The target was a CdiI immunity protein domain-containing protein from Streptomyces.

Target sequence: MAVPHEDLVQMITDILSPKAAVRDRAADTTTDLTSSYSEEDVRVLVRALAAAAALESNQSALEAQLHAISEIDVTGLAHPDDFYYLRQINRETLPEQLEEYLRDLFEE

Starting nanobody sequence, numbered sequentially along the chain: QLQLVESGGGLVQAGGSMRLSCAASRNSSRVYVGWHRQAPGKQRELVAKIDGSSTDYADSVKGRFTISRDNTKNTVYLQMNSLKVEDTAVYYCAAFNAISLQEYWGQGTQVTVSS

Here is the predicted structure of the unmutated complex.
């Protein structure tokens, strides 16, 4: 069963918010509804979270985004190319906790 | 790192059916997963692939083979129906991670179709 269109649009808007606290909370909120997502919901959310993560400078928001991607990935409904923008994350300066998420997602 | 183990191969009569399994050591939804085969004296060929719910098949197996995924078991299946002697090959499970650009291959499982 899919998430209502209005709710999905609001979730995406918040994921890409100009405010780090909003991005952080939005990422966490995406994990509350994983049993409700359709394939299209999952694909859109993973793409939005990956894009946000690729541009993210706030470490708490980045952790929330990577955690959310990892949780939603368990549904198995994402396609490989939905994760593409994670490649753009600069890994050289990341704390070990965040690097561990990427090692897991990249199958390293 | 991701490891793939094939099972389910063996001997089957033409016209018969067989299901191959590819067990992944961890969640593989971030990878394209496919079945390949290599018959004696021939080059390895892609048989079927799956990413999420999208599937694609080689023309030689369309309508006879079905690829599917069970995410709760981290396993990809190849259901092979209406088997022909020409399907005799070693079948390999392979995955490609589009993020890291890494390829992962299983050890292969022999399928022999007798007339």
């Amino acid at each position: 069963m899919a998430v209502p269109h209005e709710d999905l649009v609001q979730m995406i808007t918040d994921i890409l918010s100009p405010k780090a606290a909003v991005r952080d909370r939005a990422a966490d909120t995406t994990t509350d509804l994983t049993s409700s997502y359709s394939e299209e919901d999952v694909r859109v959310l993973v793409r939005a979270l990956a894009a946000a993560a690729a541009l993210e400078s706030n470490q708490s928001a980045l952790e929330a985004q990577l955690h959310a991607i990892s949780e939603i990935d368990v549904t198995g409904l994402a396609h490989p190319d939905d994760f593409y923008y994670l490649r753009q994350i600069n890994r050289e300066t990341l704390p070990e906790q965040l690097e561990e998420y990427l090692r897991d997602l990249f199958e390293e | 790192q991701l490891q793939l183990v094939e099972s389910g191969g063996g001997l089957v009569q033409a016209g018969g059916s067989m299901r191959l399994s590819c067990a992944a050591s961890r969640n593989s939804s971030r990878v394209y997963v496919g079945w390949h085969r290599q018959a004696p004296g021939k080059q390895r060929e892609l048989v079927a692939k799956i990413d999420g719910s999208s599937t694609d098949y080689a023309d030689s197996v369309k309508g006879r083979f079905t690829i599917s995924r069970d995410n709760t078991k981290n396993t990809v299946y190849l259901q092979m129906n209406s088997l022909k002697v020409e399907d005799t090959a070693v079948y390999y499970c392979a995955a490609f991670n589009a993020i890291s650009l890494q390829e992962y291959w299983g050890q292969g499982t022999q399928v022999t179709v007798s007339s």

All structures and binding outcomes described here were computed rather than measured.

## Round 1: Arg26Gly

When Arg26Gly was introduced into the binder's CDR1 loop, predicted binding loosened. Arg26 had formed a salt bridge with target Asp104, and the variant could not be placed reliably on the target. Glycine removed the charge and probably made the loop more flexible. The starting design remained the parent sequence.

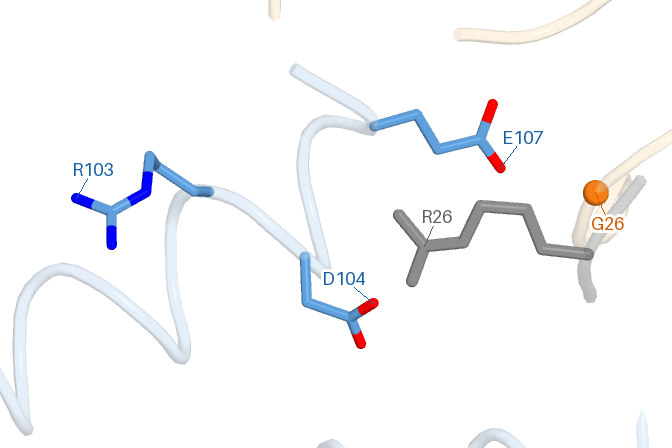
Arg26Gly, with the old side chain in gray, the new residue in orange and target Arg103, Asp104 and Glu107 in blue. Throughout, dashed lines are the polar contacts of just the one model drawn; only those that persist from model to model count as bonds in the text.

## Round 2: Arg26Phe

The verdict on Arg26Phe was reduced predicted binding. Again, no dependable model of the complex emerged. Since a large ring failed as glycine had, arginine's charge probably mattered more than its bulk, and Arg26 stayed.

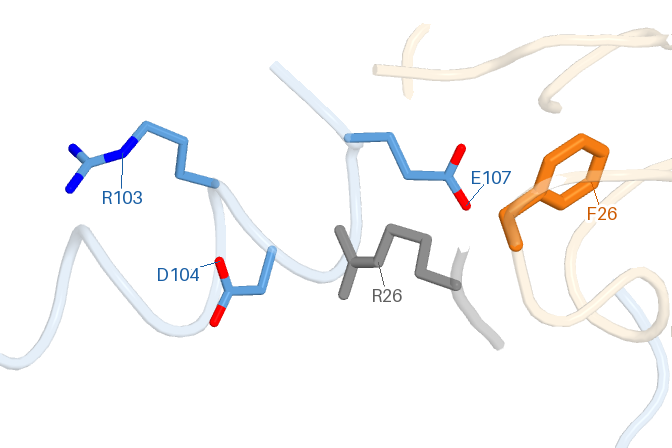
Arg26Phe beside target Arg103, Asp104 and Glu107.

## Round 3: Leu101Asp

With Leu101Asp made in CDR3, recognition of the target was predicted to improve. Leucine had rested against target Arg87, whereas aspartate made no persistent contact at this stage. A negative charge near that arginine may nevertheless have been favorable. The variant became the parent sequence.

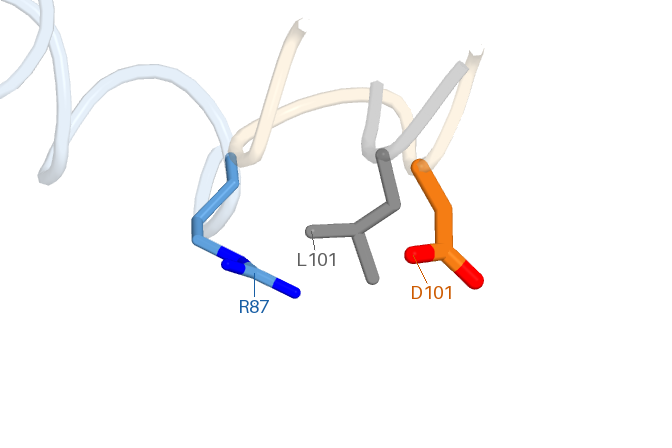
Leu101Asp with target Arg87.

## Round 4: Ser29Leu

Introducing Ser29Leu into CDR1 gave looser modelled binding. Serine had hydrogen-bonded to target Asp73 and lain against Gly76, while the variant's placement was uncertain. Leucine lacks the hydroxyl and may have been too large for the site, and it was not retained.

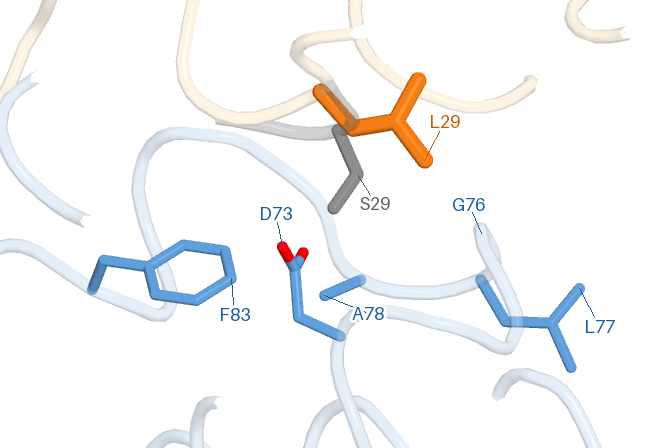
Ser29Leu near target Asp73, Gly76 and Ala78.

## Round 5: Ser28Leu

For Ser28Leu in CDR1, the computed verdict was improved binding. Neither residue touched the target consistently, so the effect was probably indirect. Binder Ala98 and Ile99 gained packing against target Pro80 and Leu86, respectively, although binder Arg26 lost a salt bridge to target Glu107. Leu28 joined Asp101 in the parent sequence.

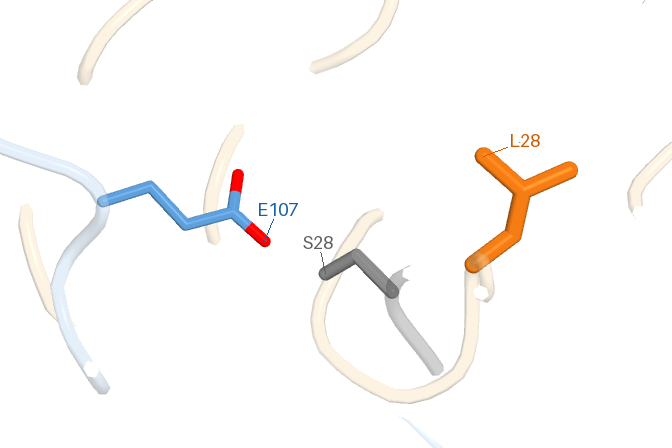
Ser28Leu with target Glu107.

## Round 6: Arg30Lys

With Arg30Lys in CDR1, predicted recognition continued essentially unaltered. Lysine preserved the salt bridge to target Asp73 and the packing against Phe83 and Leu105, which apparently sufficed here. The bridge to target Glu107 gave way to packing, the hydrogen bond to the Leu105 backbone disappeared, and binder Ser29 lost contact with target Gly76. The parent sequence kept arginine.

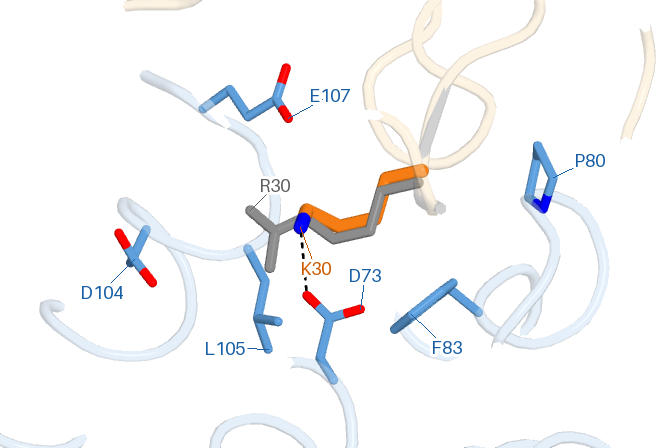
Arg30Lys among target Asp73, Phe83, Leu105 and Glu107.

## Round 7: Arg30Phe

When Arg30Phe was introduced, predicted binding became far looser. The complex could not be modelled with confidence, and the substitution was discarded. Phenylalanine might suit target Phe83 and Leu105, but it cannot form salt bridges with Asp73 or Glu107. The contrast with lysine suggested that this position needed a positive charge on a flexible chain.

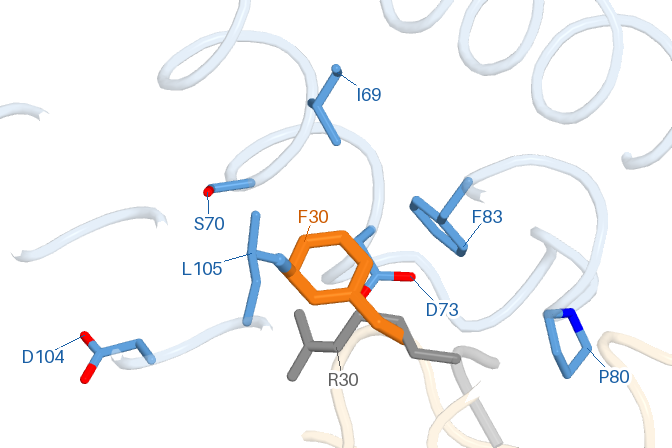
Arg30Phe among target Asp73, Phe83 and Leu105.

## Round 8: Ala98Tyr

The verdict on Ala98Tyr in CDR3 was greatly reduced predicted binding. Alanine had sat against target Pro80, its backbone hydrogen-bonded to Arg87. The variant had no well-defined binding mode, plausibly because the ring did not fit, and it was set aside.

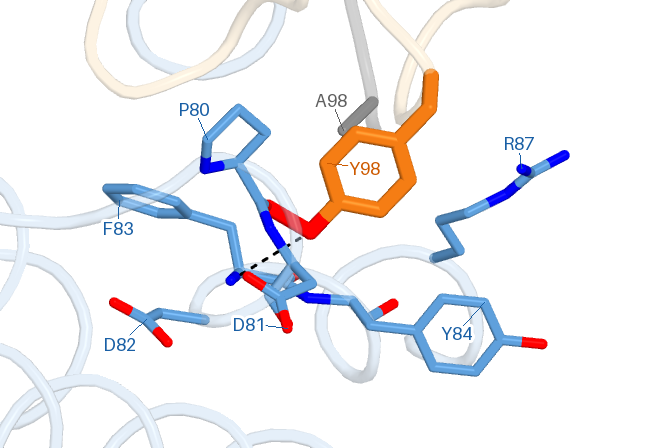
Ala98Tyr near target Pro80, Tyr84 and Arg87.

## Round 9: Tyr32Val

Once Tyr32Val was made in CDR1, modelled recognition deteriorated. Valine still touched target Pro80, as tyrosine had, but binder Ala98 no longer did. The aromatic ring may have helped seat both loops around the proline, and the parent sequence retained it.

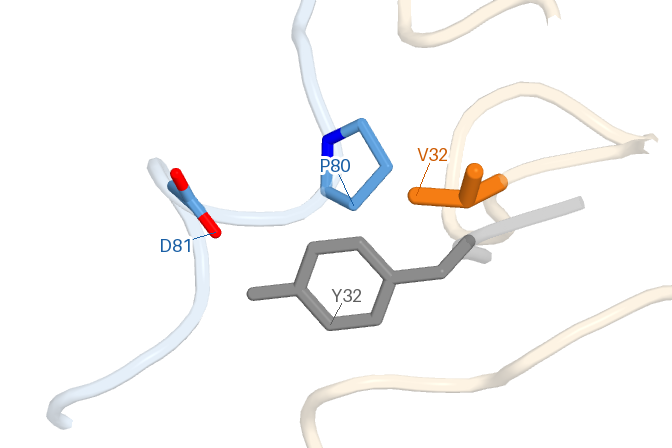
Tyr32Val beside target Pro80 and Asp81.

## Round 10: Ser29Leu

Introducing Ser29Leu again, now next to Leu28, gave much looser predicted binding. In this parent sequence, serine bonded to target Asp73 and fitted against both Gly76 and Ala78. Leucine again left the complex poorly defined, consistent with a snug site suited to a small polar residue. Ser29 stayed.

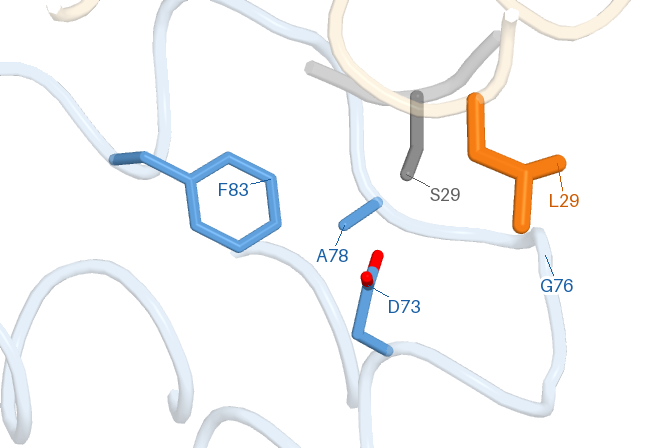
Ser29Leu with target Asp73, Gly76, Ala78 and Phe83.

## Round 11: Ile99Asp

For Ile99Asp in CDR3, the computed verdict was sharply reduced binding. Isoleucine had nestled among target Phe83, Leu86, Arg87 and Phe106, and no reliable placement was found without it. Burying a carboxylate in this largely hydrophobic patch was probably costly, even beside an arginine. The substitution was dropped.

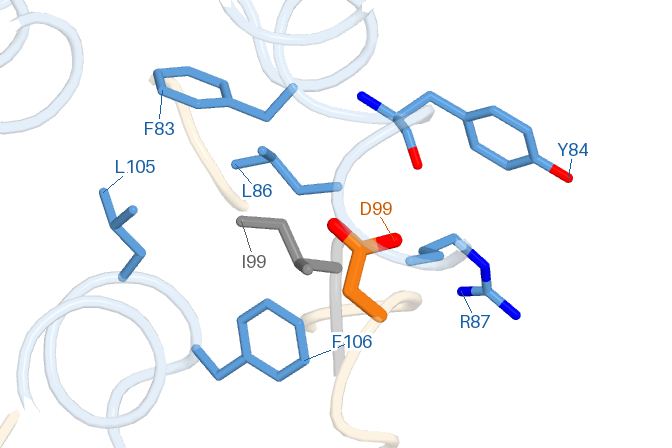
Ile99Asp, laid onto the earlier design's pose, with target Phe83, Leu86, Arg87 and Phe106.

## Round 12: Ala98Leu

With Ala98Leu, recognition was predicted to deteriorate. The backbone hydrogen bond to target Arg87 survived, but the side chain met Tyr84 instead of Pro80. Together with the tyrosine result, this suggested that only a small residue fitted against the proline. Ala98 was retained.

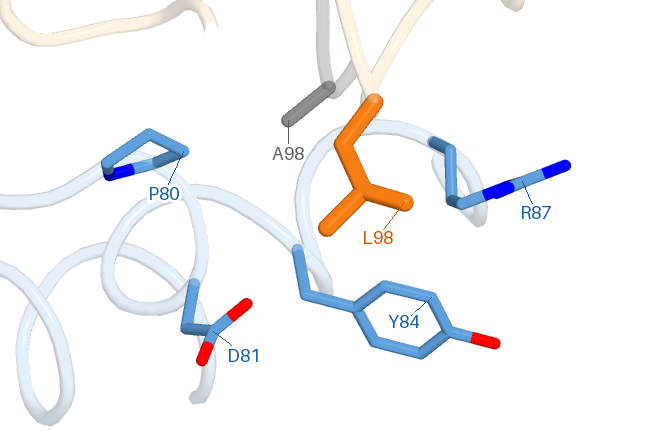
Ala98Leu near target Pro80, Tyr84 and Arg87.

## Round 13: Val31Tyr

When Val31Tyr was introduced into CDR1, predicted binding became far tighter. Valine had only grazed target Pro80 and Glu107, whereas tyrosine packed against Glu107 and hydrogen-bonded to it. Its greater reach and its hydroxyl probably both contributed.

Other contacts shifted too. Binder Arg26 moved its salt bridge from target Asp104 to Asp73, binder Tyr32 gained a hydrogen bond to target Asp81, and binder Tyr104 bonded to the side chain of target Glu107 instead of its backbone. Tyr31 was carried into the parent sequence.

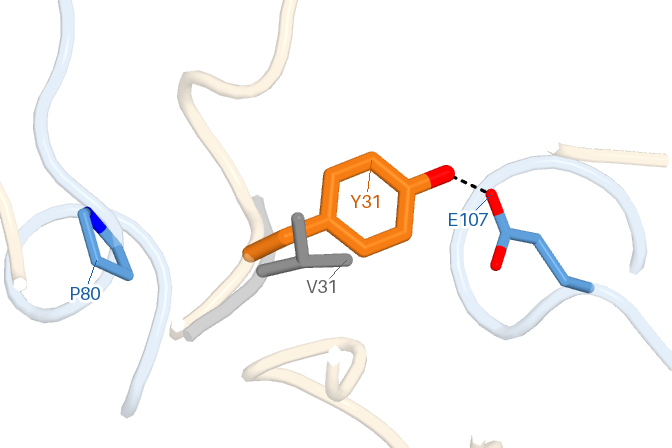
Val31Tyr with target Pro80 and Glu107.

## Round 14: Ser100Tyr

The verdict on Ser100Tyr in CDR3 was a large reduction in predicted binding. Tyrosine still touched target Phe106 and made a hydrogen bond to Arg91, but serine's bond to the Phe106 backbone was gone. In CDR1, Arg26, Ser29 and Arg30 lost their respective contacts with target Asp73, Gly76 and the Asp104 backbone. New packing by binder Arg30 and Ile99 apparently did not compensate, and Ser100 stayed.

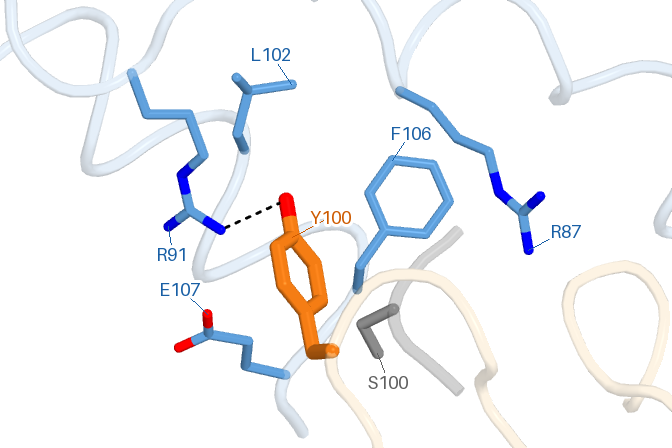
Ser100Tyr near target Arg87, Arg91 and Phe106.

## Round 15: Arg30Lys

When Arg30Lys was made in the parent sequence carrying Tyr31, predicted recognition deteriorated. Lysine kept the salt bridges to target Asp73 and Glu107 but lost the hydrogen bond to the Asp104 backbone. Despite some new contacts elsewhere, binder Arg26 and Ser29 also parted from target Asp73 and Gly76, respectively. Arginine's broader hydrogen-bonding group may have mattered more in this rearranged interface, and it was retained.

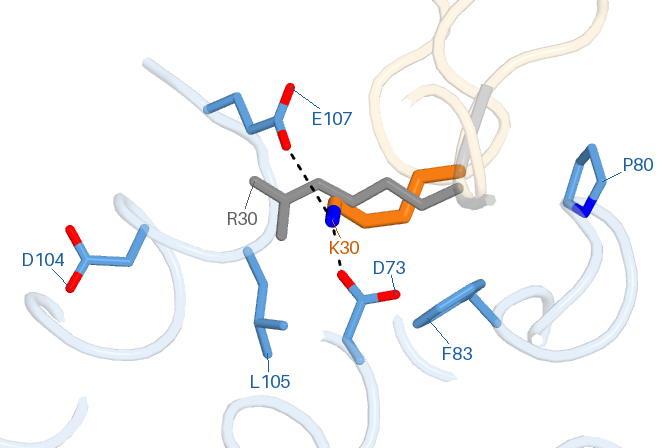
Arg30Lys among target Asp73, Asp104, Leu105 and Glu107.

## Round 16: Ser100Asp

Introducing Ser100Asp gave far looser modelled binding. The variant could not be positioned with confidence and was not kept. Aspartate normally cannot donate a side-chain hydrogen bond, so both substitutions at this position pointed to the value of serine's short link to the backbone of target Phe106.

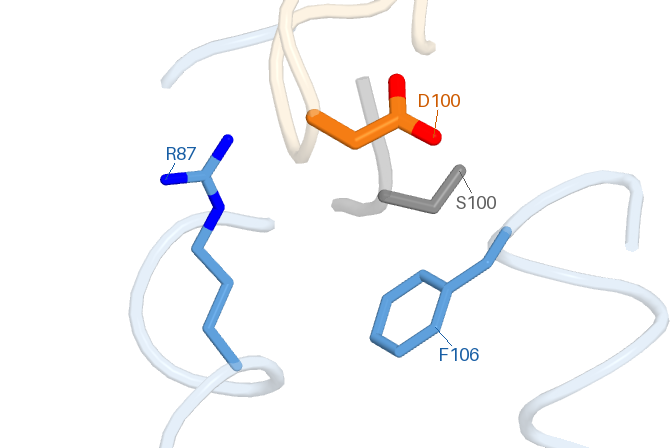
Ser100Asp beside target Arg87 and Phe106.

## What the predictions favored

The best design was that of round 13. It carried Ser28Leu, Val31Tyr and Leu101Asp and was predicted to bind far better than the starting design, with a confidently modelled interface.

Its sequence was: QLQLVESGGGLVQAGGSMRLSCAASRNLSRYYVGWHRQAPGKQRELVAKIDGSSTDYADSVKGRFTISRDNTKNTVYLQMNSLKVEDTAVYYCAAFNAISDQEYWGQGTQVTVSS

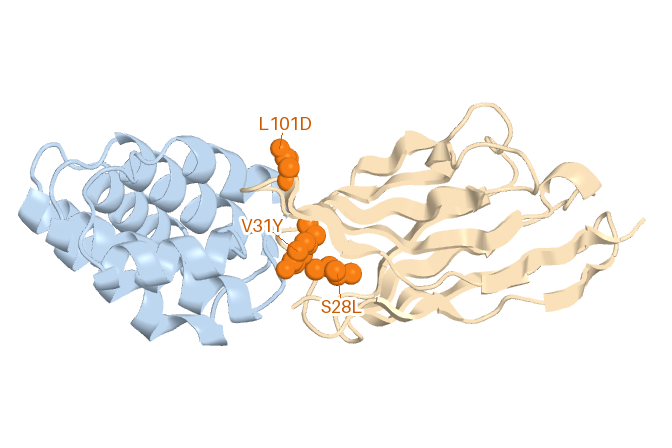
The whole final complex, with the target in pale blue, the binder in pale orange and the side chains that differ from the start as orange spheres.

In CDR1, the predictions favored positive charges and hydrogen-bond donors facing the target's acidic residues. Arg26 and Arg30 paired with target Asp73, and Arg30 also bridged to Glu107 while lying against Phe83 and Leu105. A small serine at position 29 suited the space beside target Asp73 and Gly76, and tyrosines at positions 31 and 32 reached target Glu107 and Asp81, respectively. Leucine was preferred at position 28, although no direct contact explained this.

In CDR3, they favored a small Ala98 against target Pro80 and a hydrophobic Ile99 among target Phe83, Leu86, Leu105 and Phe106. Position 100 called for a compact hydroxyl to meet the target backbone, and position 101 for an aspartate, which formed a salt bridge with target Arg87 in the final model.

The predictions disfavored added bulk at binder positions 29, 98 and 100, loss of the positive charge at 26 or 30, and loss of the ring at 32. Negative charge had to be placed precisely: aspartate improved predicted binding at position 101 but greatly weakened it at 99 and 100.